# Redesigning a nanobody against a DUF1642 protein

The target is a DUF1642 domain-containing protein: MSSKYDDLIRFIPAIKDDNFGKWIVDHENNGTLEHPIQFPFVNYSACVRELEHAIYKFDENNPDMGIHNYGDILEKNGIKWETRSMEAADVSKLDDVAIVALLLAAVRAERFCDGALMSFLESGAVLRWLERLQEIAEQ

The starting nanobody, numbered sequentially rather than by an antibody scheme: QLQLVESGGGLVQAGGSLRLSCTASGSTLYSGWFRQGPGKEREFVAYIINRDGITYYADSVKGRFTISRDNAKNTLYLQMNSLKSEDTAVYYCAAMGFGDGRGQIVWGKGTRVTVSS

Predicted starting complex, target first:
Amino acid sequence: MSSKYDDLIRFIPAIKDDNFGKWIVDHENNGTLEHPIQFPFVNYSACVRELEHAIYKFDENNPDMGIHNYGDILEKNGIKWETRSMEAADVSKLDDVAIVALLLAAVRAERFCDGALMSFLESGAVLRWLERLQEIAEQ
Amino acid sequence: QLQLVESGGGLVQAGGSLRLSCTASGSTLYSGWFRQGPGKEREFVAYIINRDGITYYADSVKGRFTISRDNAKNTLYLQMNSLKSEDTAVYYCAAMGFGDGRGQIVWGKGTRVTVSS
């Protein structure tokens, strides 16, 4: 039996086995006017890029869930939009809307901070969120 | 707000060693050291990716300087060995953190290192 969450939870096996990508370091930059420093960024794997697209597509296809307001949703659940708070969130207390809001907030974080999404992937947070969503979908 | 406080600078003779510290008030993803010598532009010294522990160094300090991190104390270190007069500079800690819905590149106020002959 399919659910609207199948488009997201199908990534669970791939996320368990993926390395997520590589940090890219530009060692040609020395922080001068001629060679301004570039902080490291991540070249994400195909798996992660596909998951990112799936999360944006889910938001686009489910406007009634209101997850584009993920900041408000996180706040209502006592979660700050920041690395430590989101990684520490207790998924057992979160509903499907809160979980999808976490997923969207995590992929959006990369637009504002290179490597933020990698942190959520490597910490196991993204996997825990997807597994909680799968648990909810089976209820 | 992410804030960085450096310490450990001072006067040292050539060939000597110093350890710089930088304590962050919030979460950081990667952090590093920069320096600005007299009459010079600020230049890169070293970075560390906080979670992975991956380090990278400017060519001028490779083999002499070691960047490290104590995640429990949220503190970045720079061990400087075999110091040379050209290492004389104000050393700045810099870090990238994600908080309040944004990336924040924050700089410390700097700590002075003077290497004498």

All structures and binding outcomes here are computed predictions, and none has been measured in an experiment.

## Round 1: Y47I

Q: Does Y47I help or hurt binding?

A: Neither, by prediction, so the starting design remains the parent. The binder's Tyr47 lies against target Ile37, Phe39 and Pro40, while isoleucine keeps only Pro40. The ring's extra reach seems dispensable here.

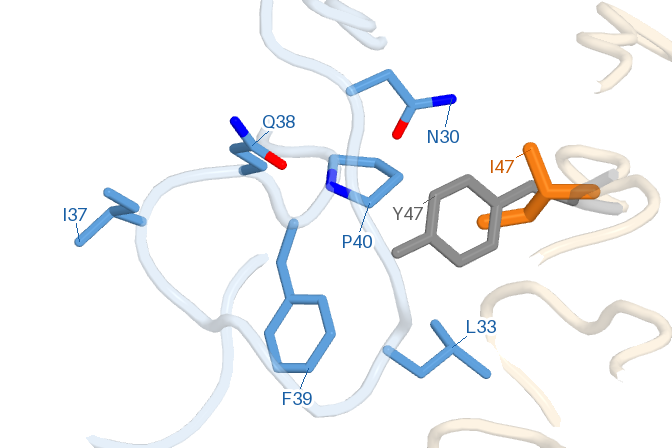
Y47I near target Ile37, Phe39 and Pro40, with the old side chain gray, the new one orange and target residues blue. Dashes in these pictures mark polar contacts in a single prediction; the text follows the consensus of the predictions, so the two can differ.

## Round 2: D52S+G99A

Q: Is D52S+G99A a gain or a loss?

A: A predicted gain, and it becomes the parent. The binder's Asp52 sits near target Glu122, so neutral serine plausibly relieves repulsion between like charges. Ala99, like glycine, only grazes target Trp81 and Glu82. Nearby, binder Phe98 gains contact with target Thr83, and binder Asp100 forms a backbone hydrogen bond with target Trp81. Neither substitution can be credited alone.

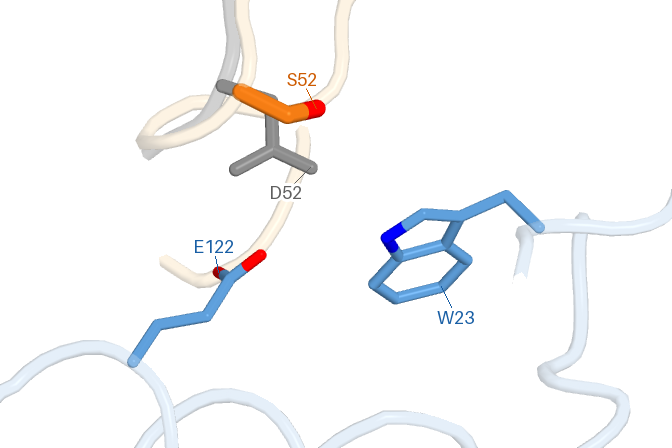
D52S beside target Trp23 and Glu122.

## Round 3: I49V+R51S+G101V

Q: After I49V+R51S+G101V, does the nanobody bind more or less avidly?

A: Far less avidly, by prediction, with no reliable docking. In the parent, which stays, Ile49 touches target Trp23 and Pro40, Arg51 forms a salt bridge with target Glu87, and Gly101 hydrogen-bonds to the backbone of target Trp81. Reduced packing, a lost charge or a crowded loop could each be responsible.

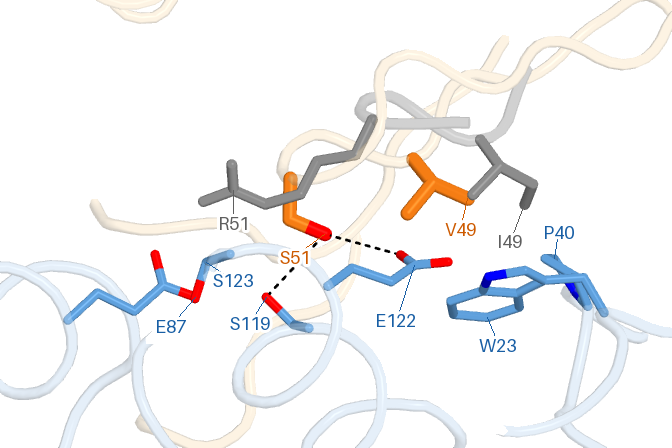
R51S and I49V with target Trp23, Pro40, Glu87 and Glu122.

## Round 4: Y30F+R51N+G103W

Q: Does Y30F+R51N+G103W hurt or help?

A: It hurts predicted binding badly, leaving the placement uncertain, and is dropped. Binder position 30, against target Trp23, Phe39 and Pro40 in the parent, loses only a hydroxyl. Likelier culprits are asparagine, which cannot make the salt bridge to target Glu87, and bulky tryptophan where glycine bonds to the backbone of target Phe112.

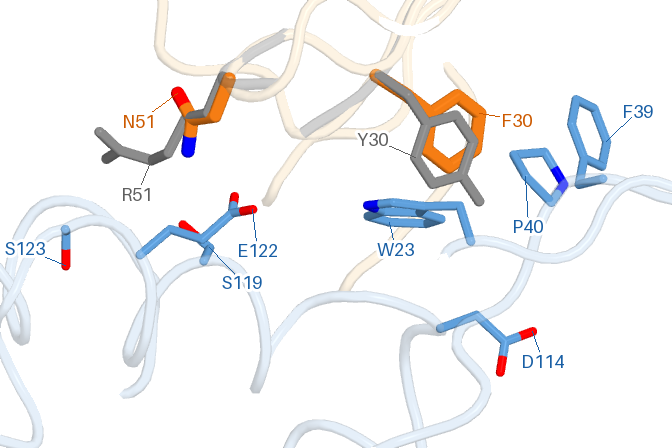
R51N and Y30F laid onto the parent's pose, near target Trp23, Phe39, Pro40 and Glu122.

## Round 5: Y47W+M96E+F98I

Q: Would you call Y47W+M96E+F98I a gain or a loss?

A: A large predicted loss, with no dependable pose, so the parent stands. Its Phe98 nestles among target Trp81, Glu82, Thr83, Ala109, Cys113 and Ala116, a site isoleucine may fill poorly. Glutamate also brings charge where binder Met96 touches target Cys113, and tryptophan adds bulk near target Val25 and Pro40. These effects cannot be separated.

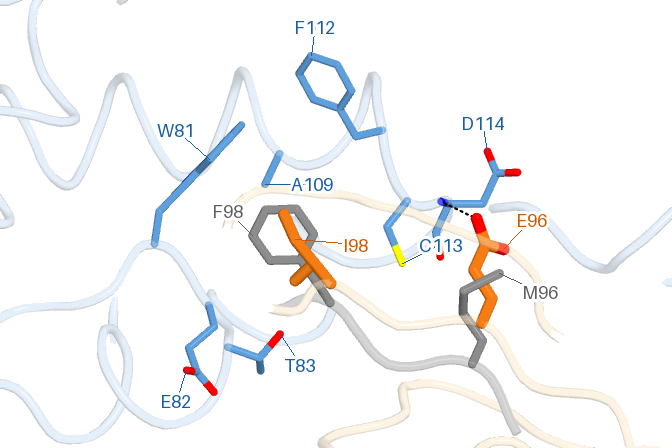
F98I and M96E among target Trp81, Thr83, Ala109 and Cys113.

## Round 6: L29Y+G103W

Q: Is binding tighter or weaker after L29Y+G103W?

A: Much weaker, by prediction, and the pair is discarded. The parent's Leu29 rests on target Ala116, and its Gly103 bonds to the backbone of target Phe112. Either new ring could crowd these close approaches, though no trustworthy complex emerges to show which.

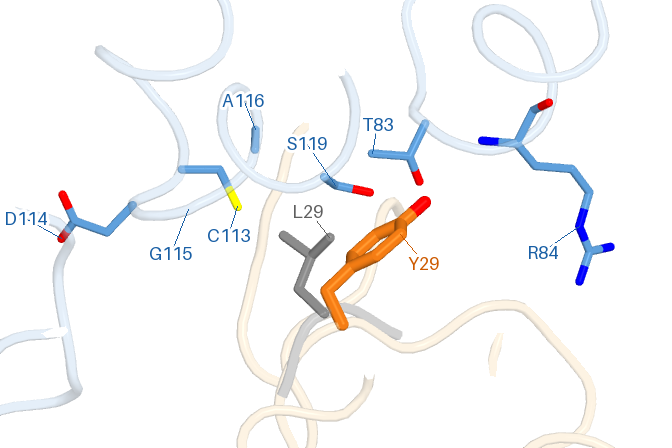
L29Y laid onto the parent's pose, near target Thr83, Gly115 and Ala116.

## Round 7: G103Y

Q: Does G103Y alone help or hurt?

A: It hurts predicted binding severely, and glycine stays. This one substitution is enough to leave the nanobody without a convincing position. Where its backbone meets target Phe112, there is probably no room for a large ring, which may also explain both G103W variants.

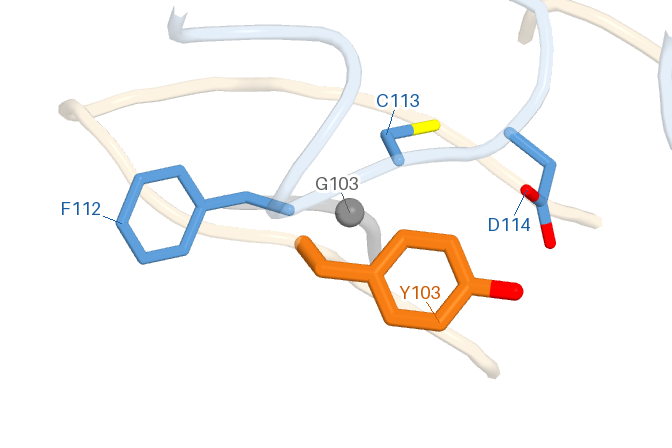
G103Y beside target Phe112, Cys113 and Asp114.

## Round 8: Y47M

Q: Is Y47M a gain or a loss, in your view?

A: Seemingly a wash in the prediction, so the parent keeps Tyr47. Methionine holds on to target Pro40 but gives up Val25. As with isoleucine, a hydrophobic side chain reaching that proline appears sufficient at this stage.

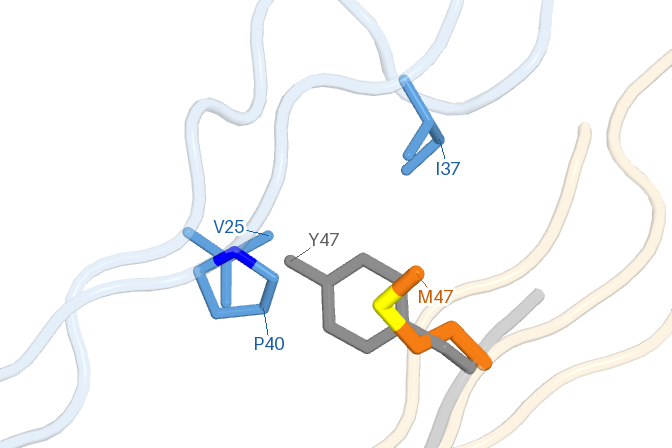
Y47M with target Val25, Ile37 and Pro40.

## Round 9: L29N+Y30S+A99D

Q: After L29N+Y30S+A99D, is binding more or less avid?

A: Less avid, as modelled, and the parent is retained. Its Leu29 covers target Ala116, and its Tyr30 covers target Trp23, Phe39 and Pro40, whereas the small polar replacements only skim the surface. Binder Asp99 makes little contact, though its charge lies near target Glu82. Binder Phe98 also loses its hold on target Thr83 and Ala116. Lost hydrophobic packing is a reasonable explanation.

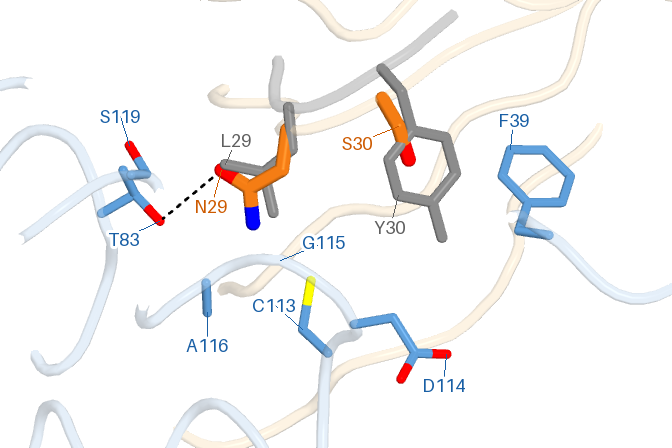
L29N and Y30S near target Phe39, Gly115 and Ala116.

## Round 10: L29I+I49F+G103N

Q: Does L29I+I49F+G103N hurt or help?

A: It helps predicted binding, and all three substitutions enter the parent. Binder Ile29 keeps target Ala116 and adds Trp23, Thr83 and Gly115. Binder Phe49 spans target Val25 as well as Trp23 and Pro40. Binder Asn103 leans on target Cys113, where glycine offers a backbone bond to Phe112, and binder Trp107 now reaches target Phe39. Broader packing probably drives the gain, although each substitution's share is unknown.

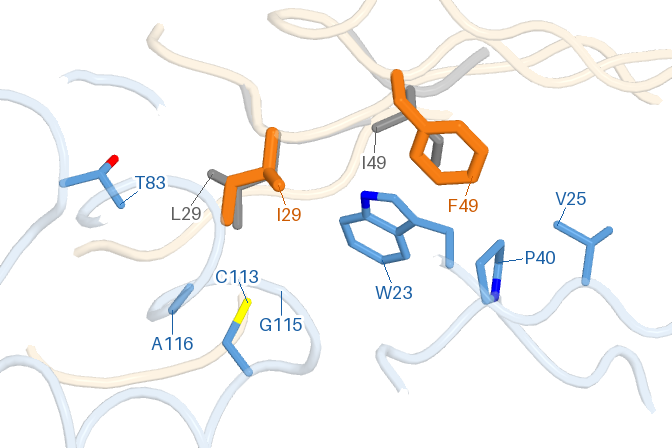
L29I and I49F with target Trp23, Val25, Pro40, Thr83 and Ala116.

## Round 11: Y47W+F49I+D100V

Q: Is Y47W+F49I+D100V a gain or a loss?

A: A predicted loss, so it is set aside. Binder positions 47 and 49 both let go of target Val25, and binder Ile29 loses target Trp23 and Thr83. The binder's Asp100 only brushes the target, and valine finds no lasting contact. Thinner coverage of the hydrophobic patch may outweigh the contacts gained elsewhere.

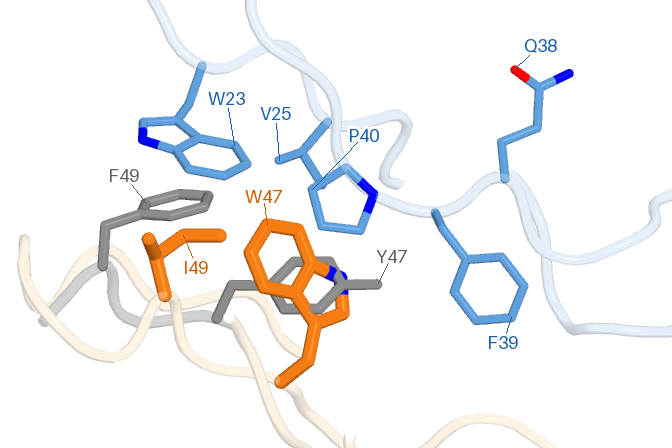
Y47W and F49I near target Trp23, Val25 and Pro40.

## Round 12: Y56T+F98Y+G101R

Q: Does Y56T+F98Y+G101R make binding more or less avid?

A: Far less avid, by prediction, with no credible pose, so the parent stays. Threonine shortens binder Tyr56, which rests on target Val25 and His27. Tyrosine adds a hydroxyl to the closely surrounded binder Phe98, and arginine replaces the glycine bonded to target Trp81. Any of these could disturb the fit.

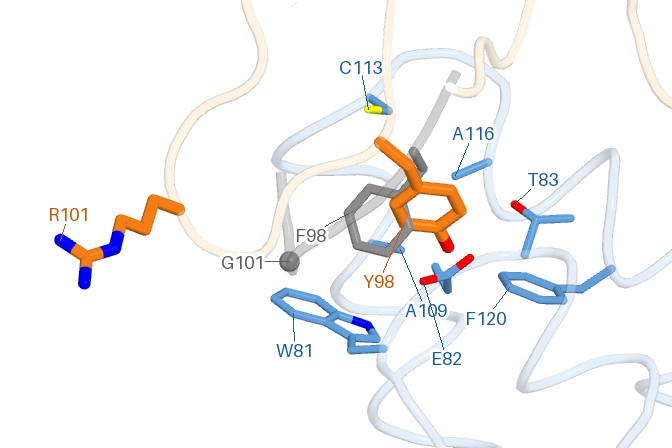
F98Y and G101R among target Trp81, Ala109, Ala116 and Phe120.

## Round 13: F98H

Q: Does F98H help or hurt?

A: It hurts greatly in the prediction, which no longer settles on a complex, and Phe98 is kept. Histidine is also a flat ring, but smaller and more polar. The site lined by target Trp81, Ala109, Cys113 and Ala116 apparently needs hydrophobic bulk as well as flatness.

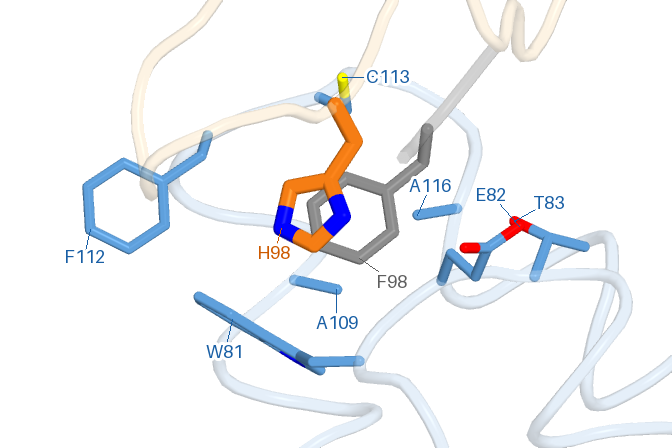
F98H among target Trp81, Ala109, Cys113 and Ala116.

## Round 14: F49W+S52H+N103F

Q: Would you judge F49W+S52H+N103F a gain or a loss?

A: A heavy predicted loss, without reliable docking, and the parent is unchanged. All three binder side chains grow: position 49 over target Trp23, Val25 and Pro40, position 52 near Glu122, and position 103 against Cys113. Given G103Y, the ring at 103 is the natural suspect, though the others may contribute.

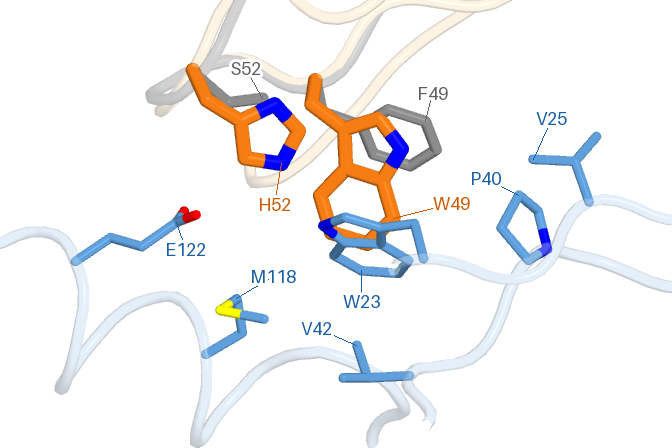
F49W and S52H laid onto the parent's pose, near target Trp23, Val25, Pro40 and Glu122.

## Round 15: I105L

Q: After I105L, does the nanobody bind more or less avidly?

A: More avidly, the prediction suggests, and this becomes the parent. Both isomers touch target Phe39, so the local contact does not explain the gain. Elsewhere, target Asn29 acquires a backbone hydrogen bond with binder Phe44 and a hydrogen bond with binder Tyr47. Leucine's different branching may let the surfaces settle together better.

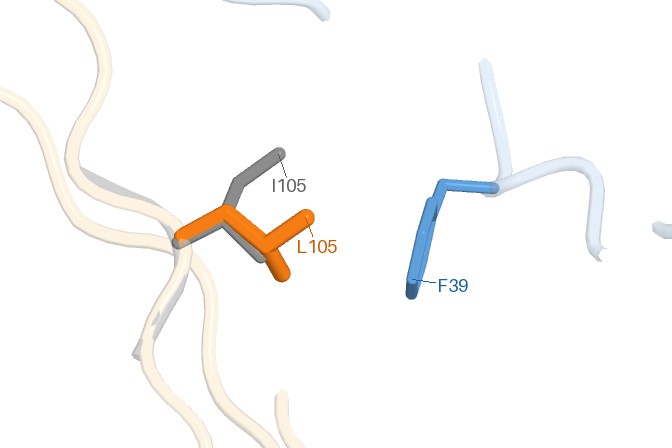
I105L beside target Phe39.

## Round 16: F49L+L105F

Q: Does F49L+L105F hurt or help?

A: It hurts predicted binding sharply and is not kept. Binder Leu49 retains target Trp23 but loses Val25 and Pro40. Binder Phe105 reaches target Ile37 as well as Phe39, yet the hydrogen bonds to target Asn29 vanish, as does a backbone bond the parent now makes from Asn103 to target Phe112. The added packing seemingly cannot repay those losses.

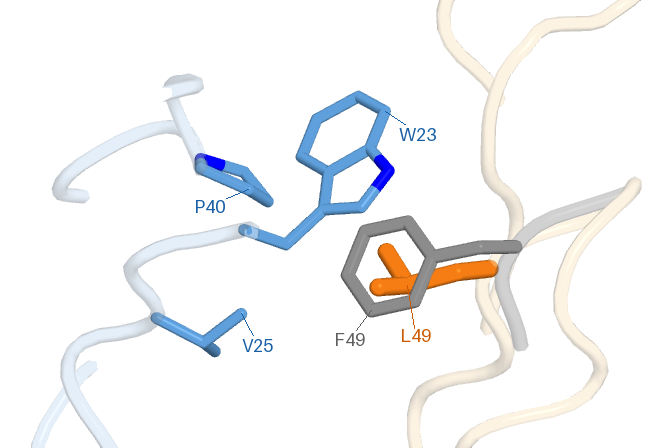
F49L with target Trp23, Val25 and Pro40.

## Round 17: Y47F+Y56G

Q: Is Y47F+Y56G a gain or a loss?

A: A large predicted loss, so both tyrosines stay. Binder Phe47, lacking the hydroxyl, loses the hydrogen bond to target Asn29 along with contact with Pro40. Binder Gly56 abandons target Val25 and His27. Earlier tolerance at position 47 points toward Y56G, but that tolerance predates the hydrogen bond, so both may matter.

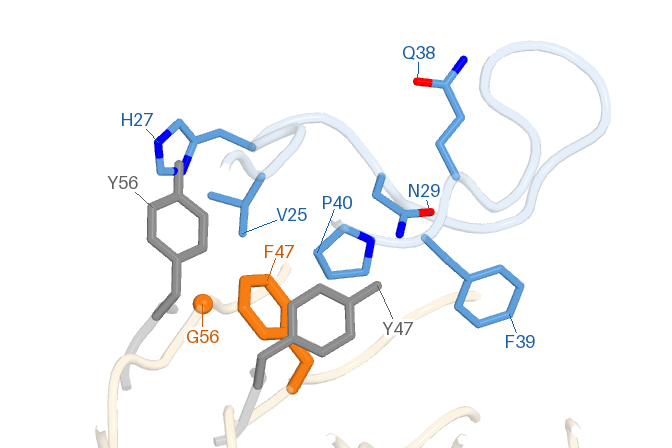
Y47F and Y56G near target Val25, His27, Asn29 and Pro40.

## Round 18: S27Q+S52R+F98H

Q: Is binding more or less avid after S27Q+S52R+F98H?

A: Far less avid, as computed, with no secure placement, and the parent holds. Its Ser27 only grazes target Thr83 and Arg84, as its Ser52 does target Glu122. Although arginine might pair with that glutamate, nothing here rescues F98H, which is damaging alone and probably accounts for the result.

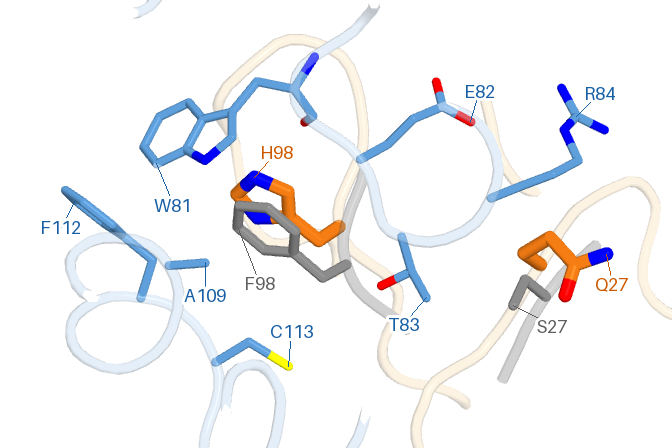
F98H and S27Q near target Trp81, Thr83, Arg84 and Cys113.

## The resulting design: L29I+I49F+D52S+G99A+G103N+I105L

The best design comes from round 15 and is predicted to bind far better than the start, with a confidently modelled interface.

Its sequence: QLQLVESGGGLVQAGGSLRLSCTASGSTIYSGWFRQGPGKEREFVAYIFNRSGITYYADSVKGRFTISRDNAKNTLYLQMNSLKSEDTAVYYCAAMGFADGRNQLVWGKGTRVTVSS

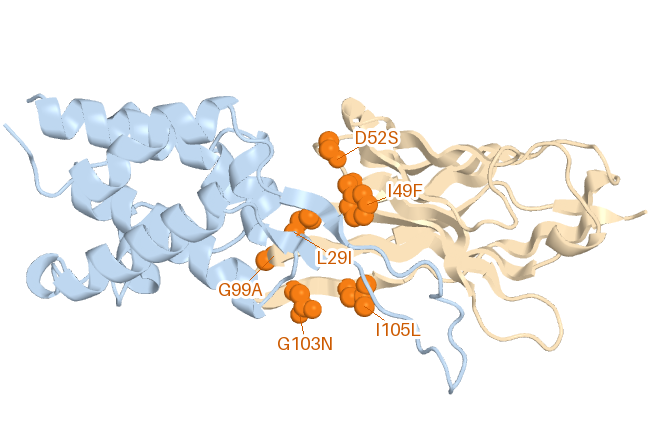
The final complex, with the target pale blue, the binder pale orange and side chains that differ from the start as orange spheres.

## What this target wants

The predictions favor phenylalanine at binder position 98, seated among target Trp81, Ala109, Cys113 and Ala116. Its loop makes backbone hydrogen bonds to target Trp81, Thr83 and Phe112, with glycine at binder position 101 and a small residue, asparagine or glycine, at 103.

They also favor broad hydrophobic coverage of target Trp23, Val25 and Pro40, shared among binder Ile29, Tyr30, Tyr47, Phe49 and Tyr56, with binder Leu105 against target Phe39. Near the acidic target residues Glu87 and Glu122, the preferred binder carries positive Arg51 and neutral Ser52.

The clearest things to avoid are histidine at binder position 98 and a large ring at 103. With less certainty, because the substitutions come in groups, the predictions also disfavor small polar residues at 29 and 30, smaller side chains at 49 and 56, losing the positive charge at 51, and a negative charge at 52.